Variants of an antibody Fv against arsenate reductase

The target is arsenate reductase (glutaredoxin) from Haloferacaceae: MVDYVKLGFVCVQNAGRSQMSVAFAKRERKERGLEDKVEVLTGGTHPADEVHPEVVEAMQEVGIDISTQEPQEVSTGELNECDVVATMGCSTLELDADVEVRDWALDDPHGQDMETVRAIRDEIEQRVTDLFDEYVSE

The starting antibody has a heavy chain (HC) and a light chain (LC), each numbered sequentially: VH: EVQLVESGAEVKKPGSSVKVSCKASGGTFRDFVLSWVRQAPGQGLEWMGRIIIKFGTTRYAQKFQGRVTITADESTSTAYMELSSLRSEDTAVYYCAREVPLDNTFYIYYWGQGTTVTVSS VL: QSALTQPASVSGSLGQSVTISCTGTSSDIVRDNYVSWYQQHPGKAPNLMIYDTNRASGVSNRFSGSKSGNTASLTISGLQAEDEADYYCSSRLRSGDFVFGGGTKLTVL

Modelled complex:
Amino acid sequence: MVDYVKLGFVCVQNAGRSQMSVAFAKRERKERGLEDKVEVLTGGTHPADEVHPEVVEAMQEVGIDISTQEPQEVSTGELNECDVVATMGCSTLELDADVEVRDWALDDPHGQDMETVRAIRDEIEQRVTDLFDEYVSE
Amino acid sequence: EVQLVESGAEVKKPGSSVKVSCKASGGTFRDFVLSWVRQAPGQGLEWMGRIIIKFGTTRYAQKFQGRVTITADESTSTAYMELSSLRSEDTAVYYCAREVPLDNTFYIYYWGQGTTVTVSS
Amino acid sequence: QSALTQPASVSGSLGQSVTISCTGTSSDIVRDNYVSWYQQHPGKAPNLMIYDTNRASGVSNRFSGSKSGNTASLTISGLQAEDEADYYCSSRLRSGDFVFGGGTKLTVL
């Protein structure tokens, strides 16, 4: 059993990749009964005004509503409290040495056709599942 | 206060098509996600597909892929389900139903009264 | 061919409790997906009773839902005559498809 873990998901605008990531993480947390064991954090280094419409659409197709999420800024102080931070196209974050950083080198879905957006979504879902299997199994 | 009113009963011959309408009220139609669910006499519920009206995106159950078409007309707040190449086993009550977000997940919540479609020769 | 298996019928006496099971035909369908429960009286559209393990708006606290492993359960306590109906479980698969169980006829004795 995991004792307690904090996971961070960060991109530039917090309107695409990191929003999909945290939504899948919240679903995994709930399905595994880990609400008291897993804390999730998301934000952007330069947040947009709203979640990208193509990202809202792609997530709605798989039954997840992120249409009301508000992109937000995240500080390095907040990220340094995480055990693992997944970064997605935000190249210059310097975090404390004890934070495990994972560079999920994912293409930006903004402005892409829906086939591409769906592919990015599906890749994110798999990476989030793998993360939970690795850090929060048993 | 969401209401879904479906078109009237239909009798069809095998090989023909049927188009059932579902007029919505009591909300902002563009924001609706509408599913179609059928129920053959004495049988259970069977999901056919959905439309996400805002984006025009459809998804069809594999069993109906190629025979079902779901559309919407925002100007009349009406969705449509068309089923082609009808067979006798398509005899059923056809429900339109609105999915709503609850806890960031969508569930089928509001139901129309159902439309009886009878396919007989 | 339903991905969700329910008993064909259950019965209980007025004032008693009954539980209706809904089990995924593969070992992870109910475990990995949200389940909902619908009540359907003869000649009427289905009515949402439980989404995941929560009661829908206006549903009596006599109805409760639970989930353990690959089985979801609907429990109806304090049975009343009006509870006599067909009950369906449903799950939204990660593909986006909904699937329904075969339905359970509840008879109140």

All structures and effects on binding described here are computed rather than measured.

The first mutant carries HC F55→K, which is predicted to leave the antibody a far weaker binder than the starting design, our initial baseline. HC F55, in CDR-H2, rests its ring against target E57. Lysine could in principle pair with that glutamate, but the mutant has no reliably modelled bound structure, so the loss of ring packing is only a possible explanation. The change is dropped.

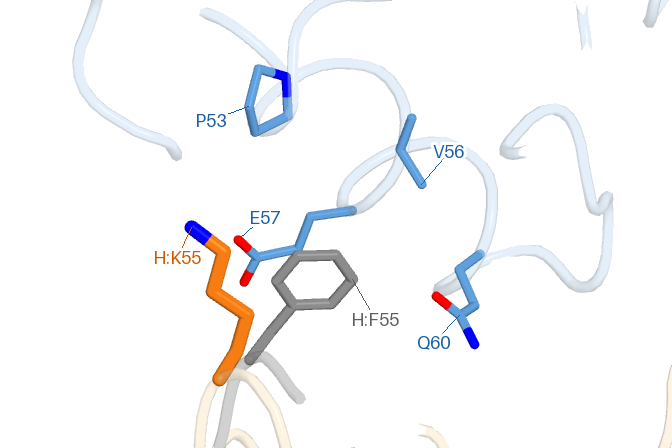
HC F55→K is overlaid on the baseline pose, with the old side chain gray, the new one orange and target P53, V56, E57 and Q60 blue. In every panel, a dashed line is a polar contact in that particular model; the text counts only contacts that most of the models share.

Predicted binding after HC F55→N is far worse than that of the baseline. Asparagine is small, polar and neutral, and offers less surface to lay against target E57. Again, no dependable complex emerges. Since a charged and an uncharged replacement both fare badly, the likely common cause is removal of the phenylalanine, which stays in place.

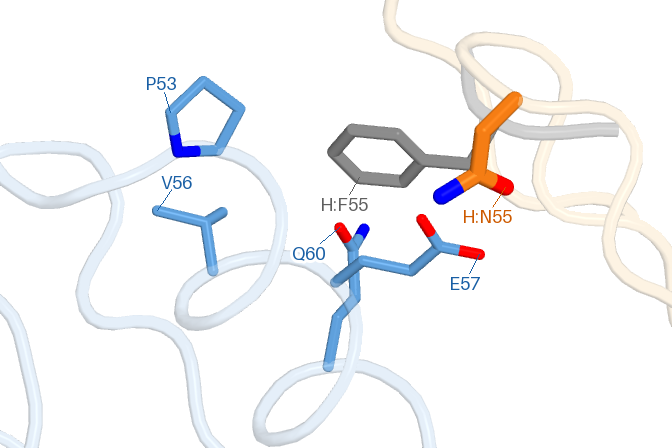
HC F55→N is placed on the baseline pose beside target P53, V56, E57 and Q60.

In the next mutant, LC R94→Y sharply reduces predicted binding. This CDR-L3 arginine forms salt bridges with target E28 and E31, while also lying against the like-charged target R27. Tyrosine would relieve that repulsion but cannot form the bridges. The mutant's placement is uncertain, though the result suggests that pairing with the acids matters more. The arginine is retained.

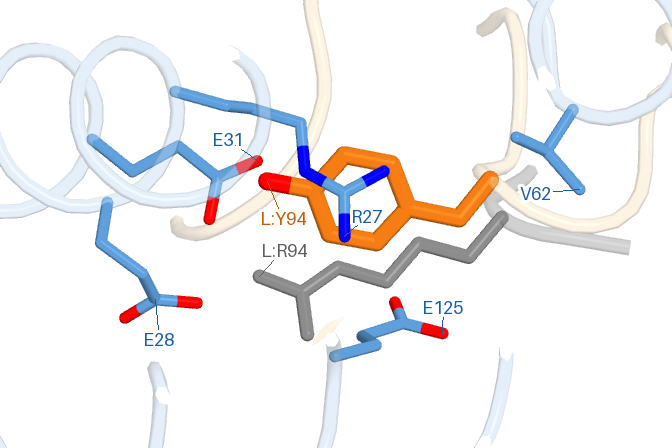
LC R94→Y is overlaid on the baseline pose among target R27, E28, E31, V62 and E125.

Compared with the baseline, HC F106→P is expected to bind far worse. HC F106, in CDR-H3, spreads across target Q60, G63 and D65, where a helix gives way to a loop. Proline lacks both the broad aromatic face and a backbone NH, and it restricts the shape of the chain. Any of these could matter, and there is no trustworthy structure to separate them. The baseline stands.

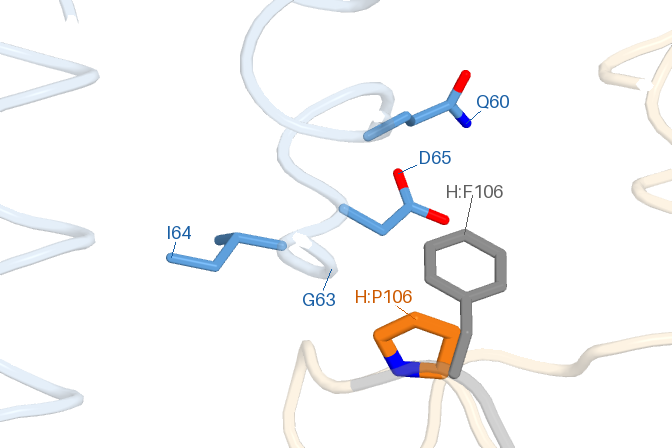
HC F106→P is shown with target Q60, G63, I64 and D65.

Swapping in HC F55→R is predicted to weaken the antibody greatly. Arginine has a flat, positively charged end that might seem a good match for target E57, yet the mutant cannot be placed on the target with confidence. As with lysine and asparagine, a polar side chain appears to be a poor substitute for the ring, and the change is discarded.

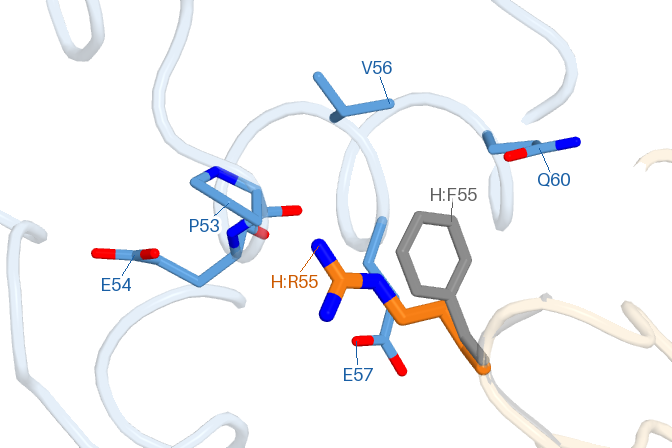
HC F55→R is laid onto the baseline pose near target P53, E54, V56, E57 and Q60.

Computed binding after LC N33→A is far better than that of the baseline. The asparagine, in CDR-L1, only grazes target E31, whereas alanine sits against target K30. Nearby, LC R31 gains packing and a salt bridge with target E31, while LC R94 loses its packing against target R27. A small nonpolar side chain plausibly lets the loop settle more snugly on this helix. This mutant becomes the baseline.

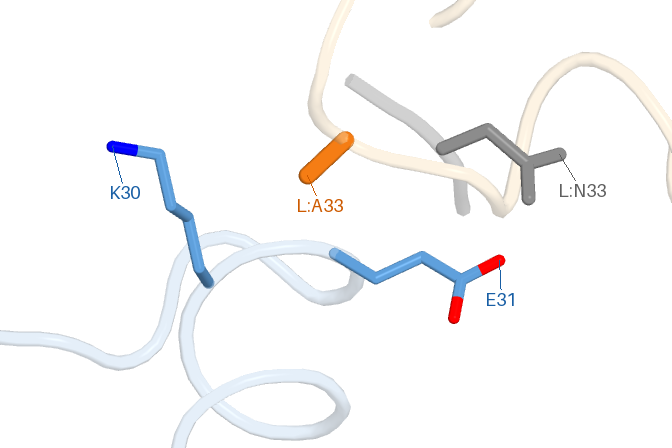
LC N33→A is shown with target K30 and E31, with the previous antibody laid onto the new pose.

In this antibody, LC D32→I boosts predicted binding. The CDR-L1 aspartate holds a negative charge close to target E31. Isoleucine makes no lasting contact with the target, so the benefit probably comes from removing that repulsion. Elsewhere, LC D52 gains packing against target K30, and LC R31 comes near the like-charged target R27. The change is carried forward alongside LC N33→A.

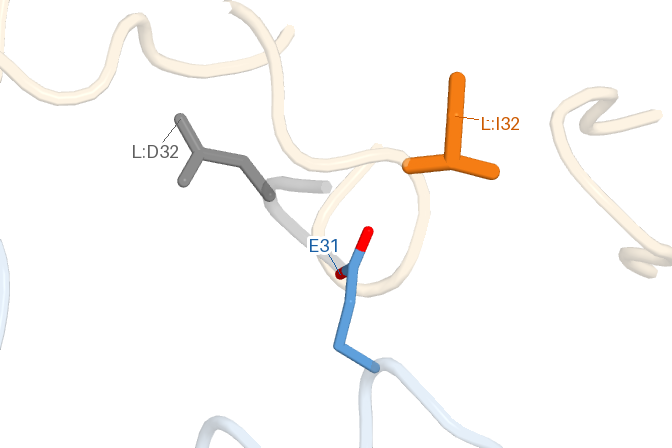
LC D32→I is shown near target E31, with the previous antibody laid onto the new pose.

Against the new baseline, HC N104→R is predicted to bind worse. The CDR-H3 asparagine hydrogen-bonds to the backbone of target D65 through both its main chain and its side chain. Arginine preserves the main-chain bond, but its longer side chain bonds to target Q69 instead. The short amide's hold on the target backbone seems the more valuable, and asparagine stays.

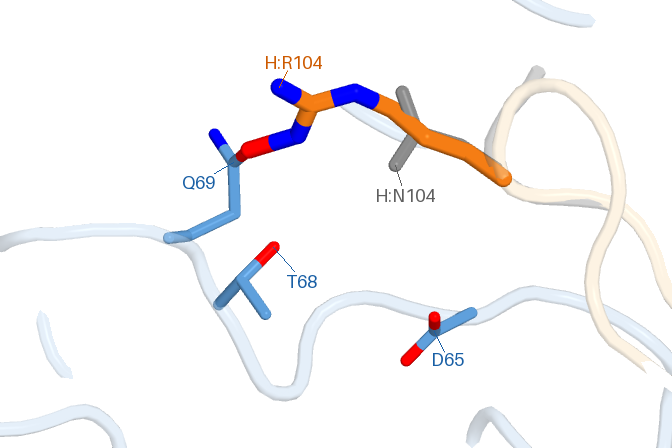
HC N104→R is shown with target D65, T68 and Q69.

Introducing LC S95→K is expected to leave the antibody about as good a binder as before. The CDR-L3 serine only brushes target E61 and V62, while lysine reaches target D122 and forms a salt bridge. The attraction may be offset by the cost of ordering a flexible side chain and drawing the charges out of water. The change is not adopted.

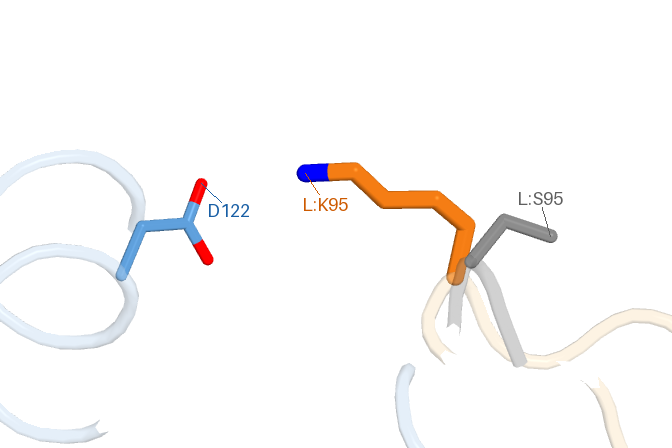
LC S95→K is shown with target D122.

Modelled binding after HC F55→R, now made alongside the CDR-L1 changes, is worse than that of the baseline. This time the contacts can be examined: arginine lies against target E57, as phenylalanine does, and adds a salt bridge to it. Even complementary charge apparently fails to make up for the ring's shape and nonpolar surface. Phenylalanine is kept.

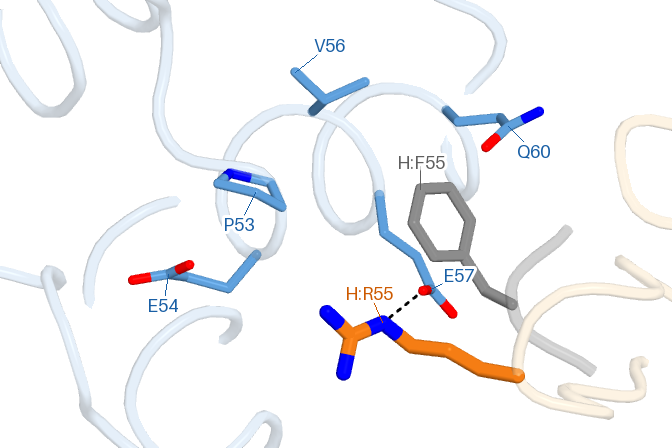
HC F55→R is shown with target P53, E54, V56, E57 and Q60.

Also in CDR-H2, HC I52→F reduces predicted binding. Both side chains lie against target Q60 and E61, so the larger one finds no new partner. Meanwhile HC T57 loses its packing against target E61, as does LC D52 against target K30. The extra bulk may shift how the antibody sits, and isoleucine remains.

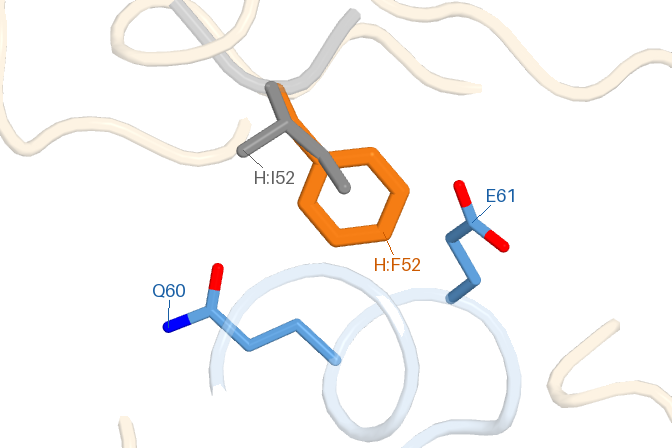
HC I52→F is shown with target Q60 and E61.

Relative to the baseline, LC Y34→K is computed to bind worse. The CDR-L1 tyrosine rests against target R27 and K30, whose long, positively charged side chains are good partners for an aromatic ring. Lysine gives up that packing and puts its own positive charge beside target K30. These costs seem to outweigh any relief as LC R31 moves away from target R27. The change is rejected.

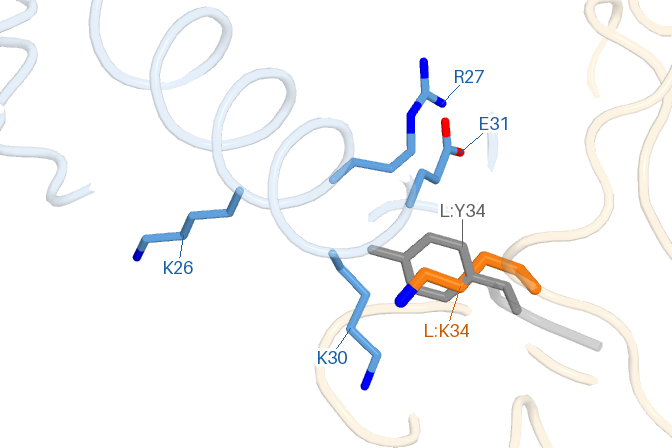
LC Y34→K is shown with target K26, R27, K30 and E31.

Swapping in HC P101→Y is predicted to leave the antibody a weaker binder. The CDR-H3 proline touches target D65. Tyrosine covers both target I64 and D65 and hydrogen-bonds to the backbone of the latter. HC N104 also gains packing against target K30, and HC T105 bonds to the backbone of target G63. However, the main-chain bonds from HC N104 to target D65 and from HC F106 to target G63 disappear, HC F106 leaves target I64, and LC K67 nears the like-charged target K30. Proline probably holds the loop in a shape that pairs with the target backbone, and it is retained.

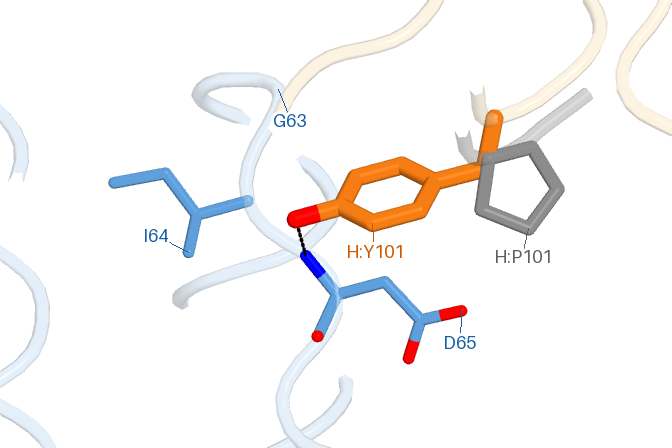
HC P101→Y is shown with target G63, I64 and D65.

Predicted binding after HC N104→D is worse than that of the baseline. Aspartate keeps the main-chain bond with target D65, but its side chain lacks the amide hydrogen needed to donate to that residue's backbone. HC P101 also parts from target D65, and HC F106 loses its main-chain bond to target G63 and its packing against target I64. HC T105 gains a bond to target G63, while LC K67 and LC R94 approach like charges at target K30 and R27. Together with the arginine mutant, this points to the importance of the asparagine's side-chain bond. The baseline is unchanged.

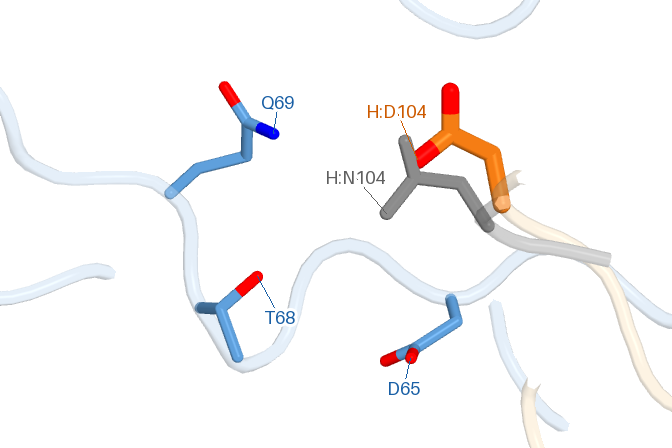
HC N104→D is shown with target D65, T68 and Q69.

In the same loop, HC T105→I improves predicted binding. Threonine scarcely meets target G63, and isoleucine only skims target G63 and I64, so the local contacts do not explain the gain. Farther away, HC R50 and the framework residue LC K67 gain hydrogen bonds to the backbones of target E61 and K30, respectively. LC R94 loses a salt bridge with target E125, LC D52 loses packing against target K30, and LC R31 shifts from near target R27 to near target R32. The benefit may lie in this resettling of the interface. The change joins the baseline.

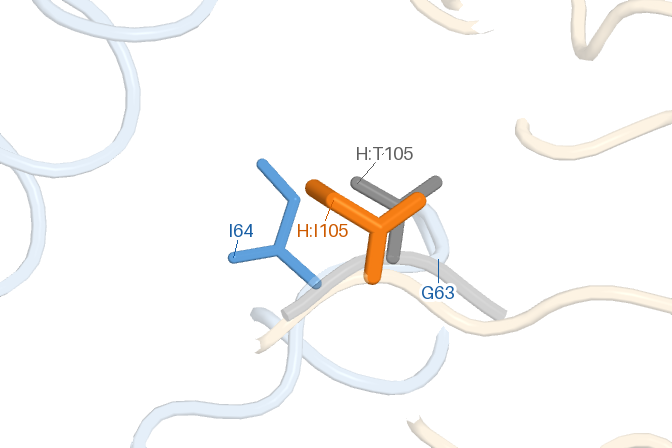
HC T105→I is shown with target G63 and I64.

Versus this baseline, LC S95→Y is expected to bind about equally well. Serine lightly touches target E61, and tyrosine, for all its size, makes only glancing contact with target E61, V62, R121 and D122. LC R31 leaves target R32 to lie against the similarly charged target R27 and form a salt bridge with target E125. LC R94 escapes the charge of target R27, but HC R50 loses its bond to target E61. The effects appear to cancel, and serine is kept.

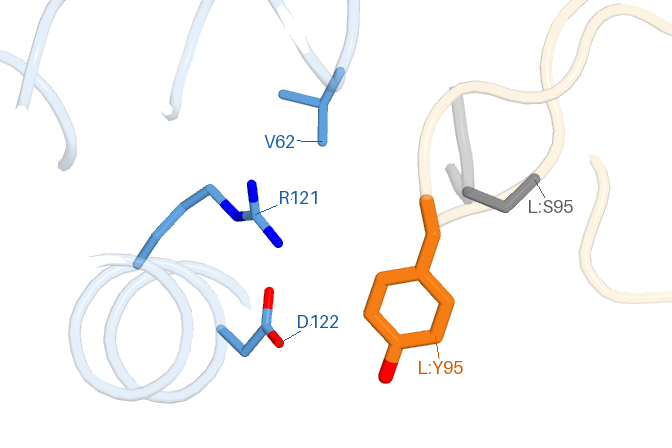
LC S95→Y is shown with target V62, R121 and D122.

The best design of the series combines LC D32→I, LC N33→A and HC T105→I. Its interface is modelled with confidence, and it is predicted to bind far better than the starting antibody.

Its sequence is: VH: EVQLVESGAEVKKPGSSVKVSCKASGGTFRDFVLSWVRQAPGQGLEWMGRIIIKFGTTRYAQKFQGRVTITADESTSTAYMELSSLRSEDTAVYYCAREVPLDNIFYIYYWGQGTTVTVSS VL: QSALTQPASVSGSLGQSVTISCTGTSSDIVRIAYVSWYQQHPGKAPNLMIYDTNRASGVSNRFSGSKSGNTASLTISGLQAEDEADYYCSSRLRSGDFVFGGGTKLTVL

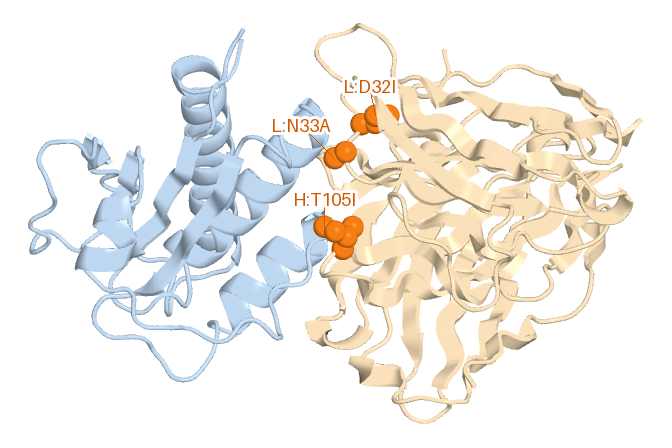
The final complex shows the target in pale blue and the antibody in pale orange, with the side chains of LC I32, LC A33 and HC I105 as orange spheres.

For this target, the predictions favor a heavy chain that fits the helix bearing target E57, Q60 and E61 and pairs with the backbone of the loop that follows. On the helix, that means an aromatic ring at HC 55 and a compact aliphatic side chain at HC 52, supported by hydrogen bonds from HC R50 and HC T57. Along target G63 to D65, it means proline at HC 101, asparagine at HC 104 and phenylalanine at HC 106, with isoleucine preferred over threonine at HC 105.

On the charged helix from target R27 to E31, the predictions favor an uncharged residue at LC 32, a small one at LC 33, an aromatic ring at LC 34 and arginine at LC 94 to meet target E28 and E31, while LC D52 pairs with target K30. LC 95 tolerates the replacements tried without profiting from them. The things to avoid are like charges beside target K30 or E31, extra bulk at HC 52, polar replacements for HC F55, and CDR-H3 changes that gain contacts at the expense of existing hydrogen bonds to the target backbone.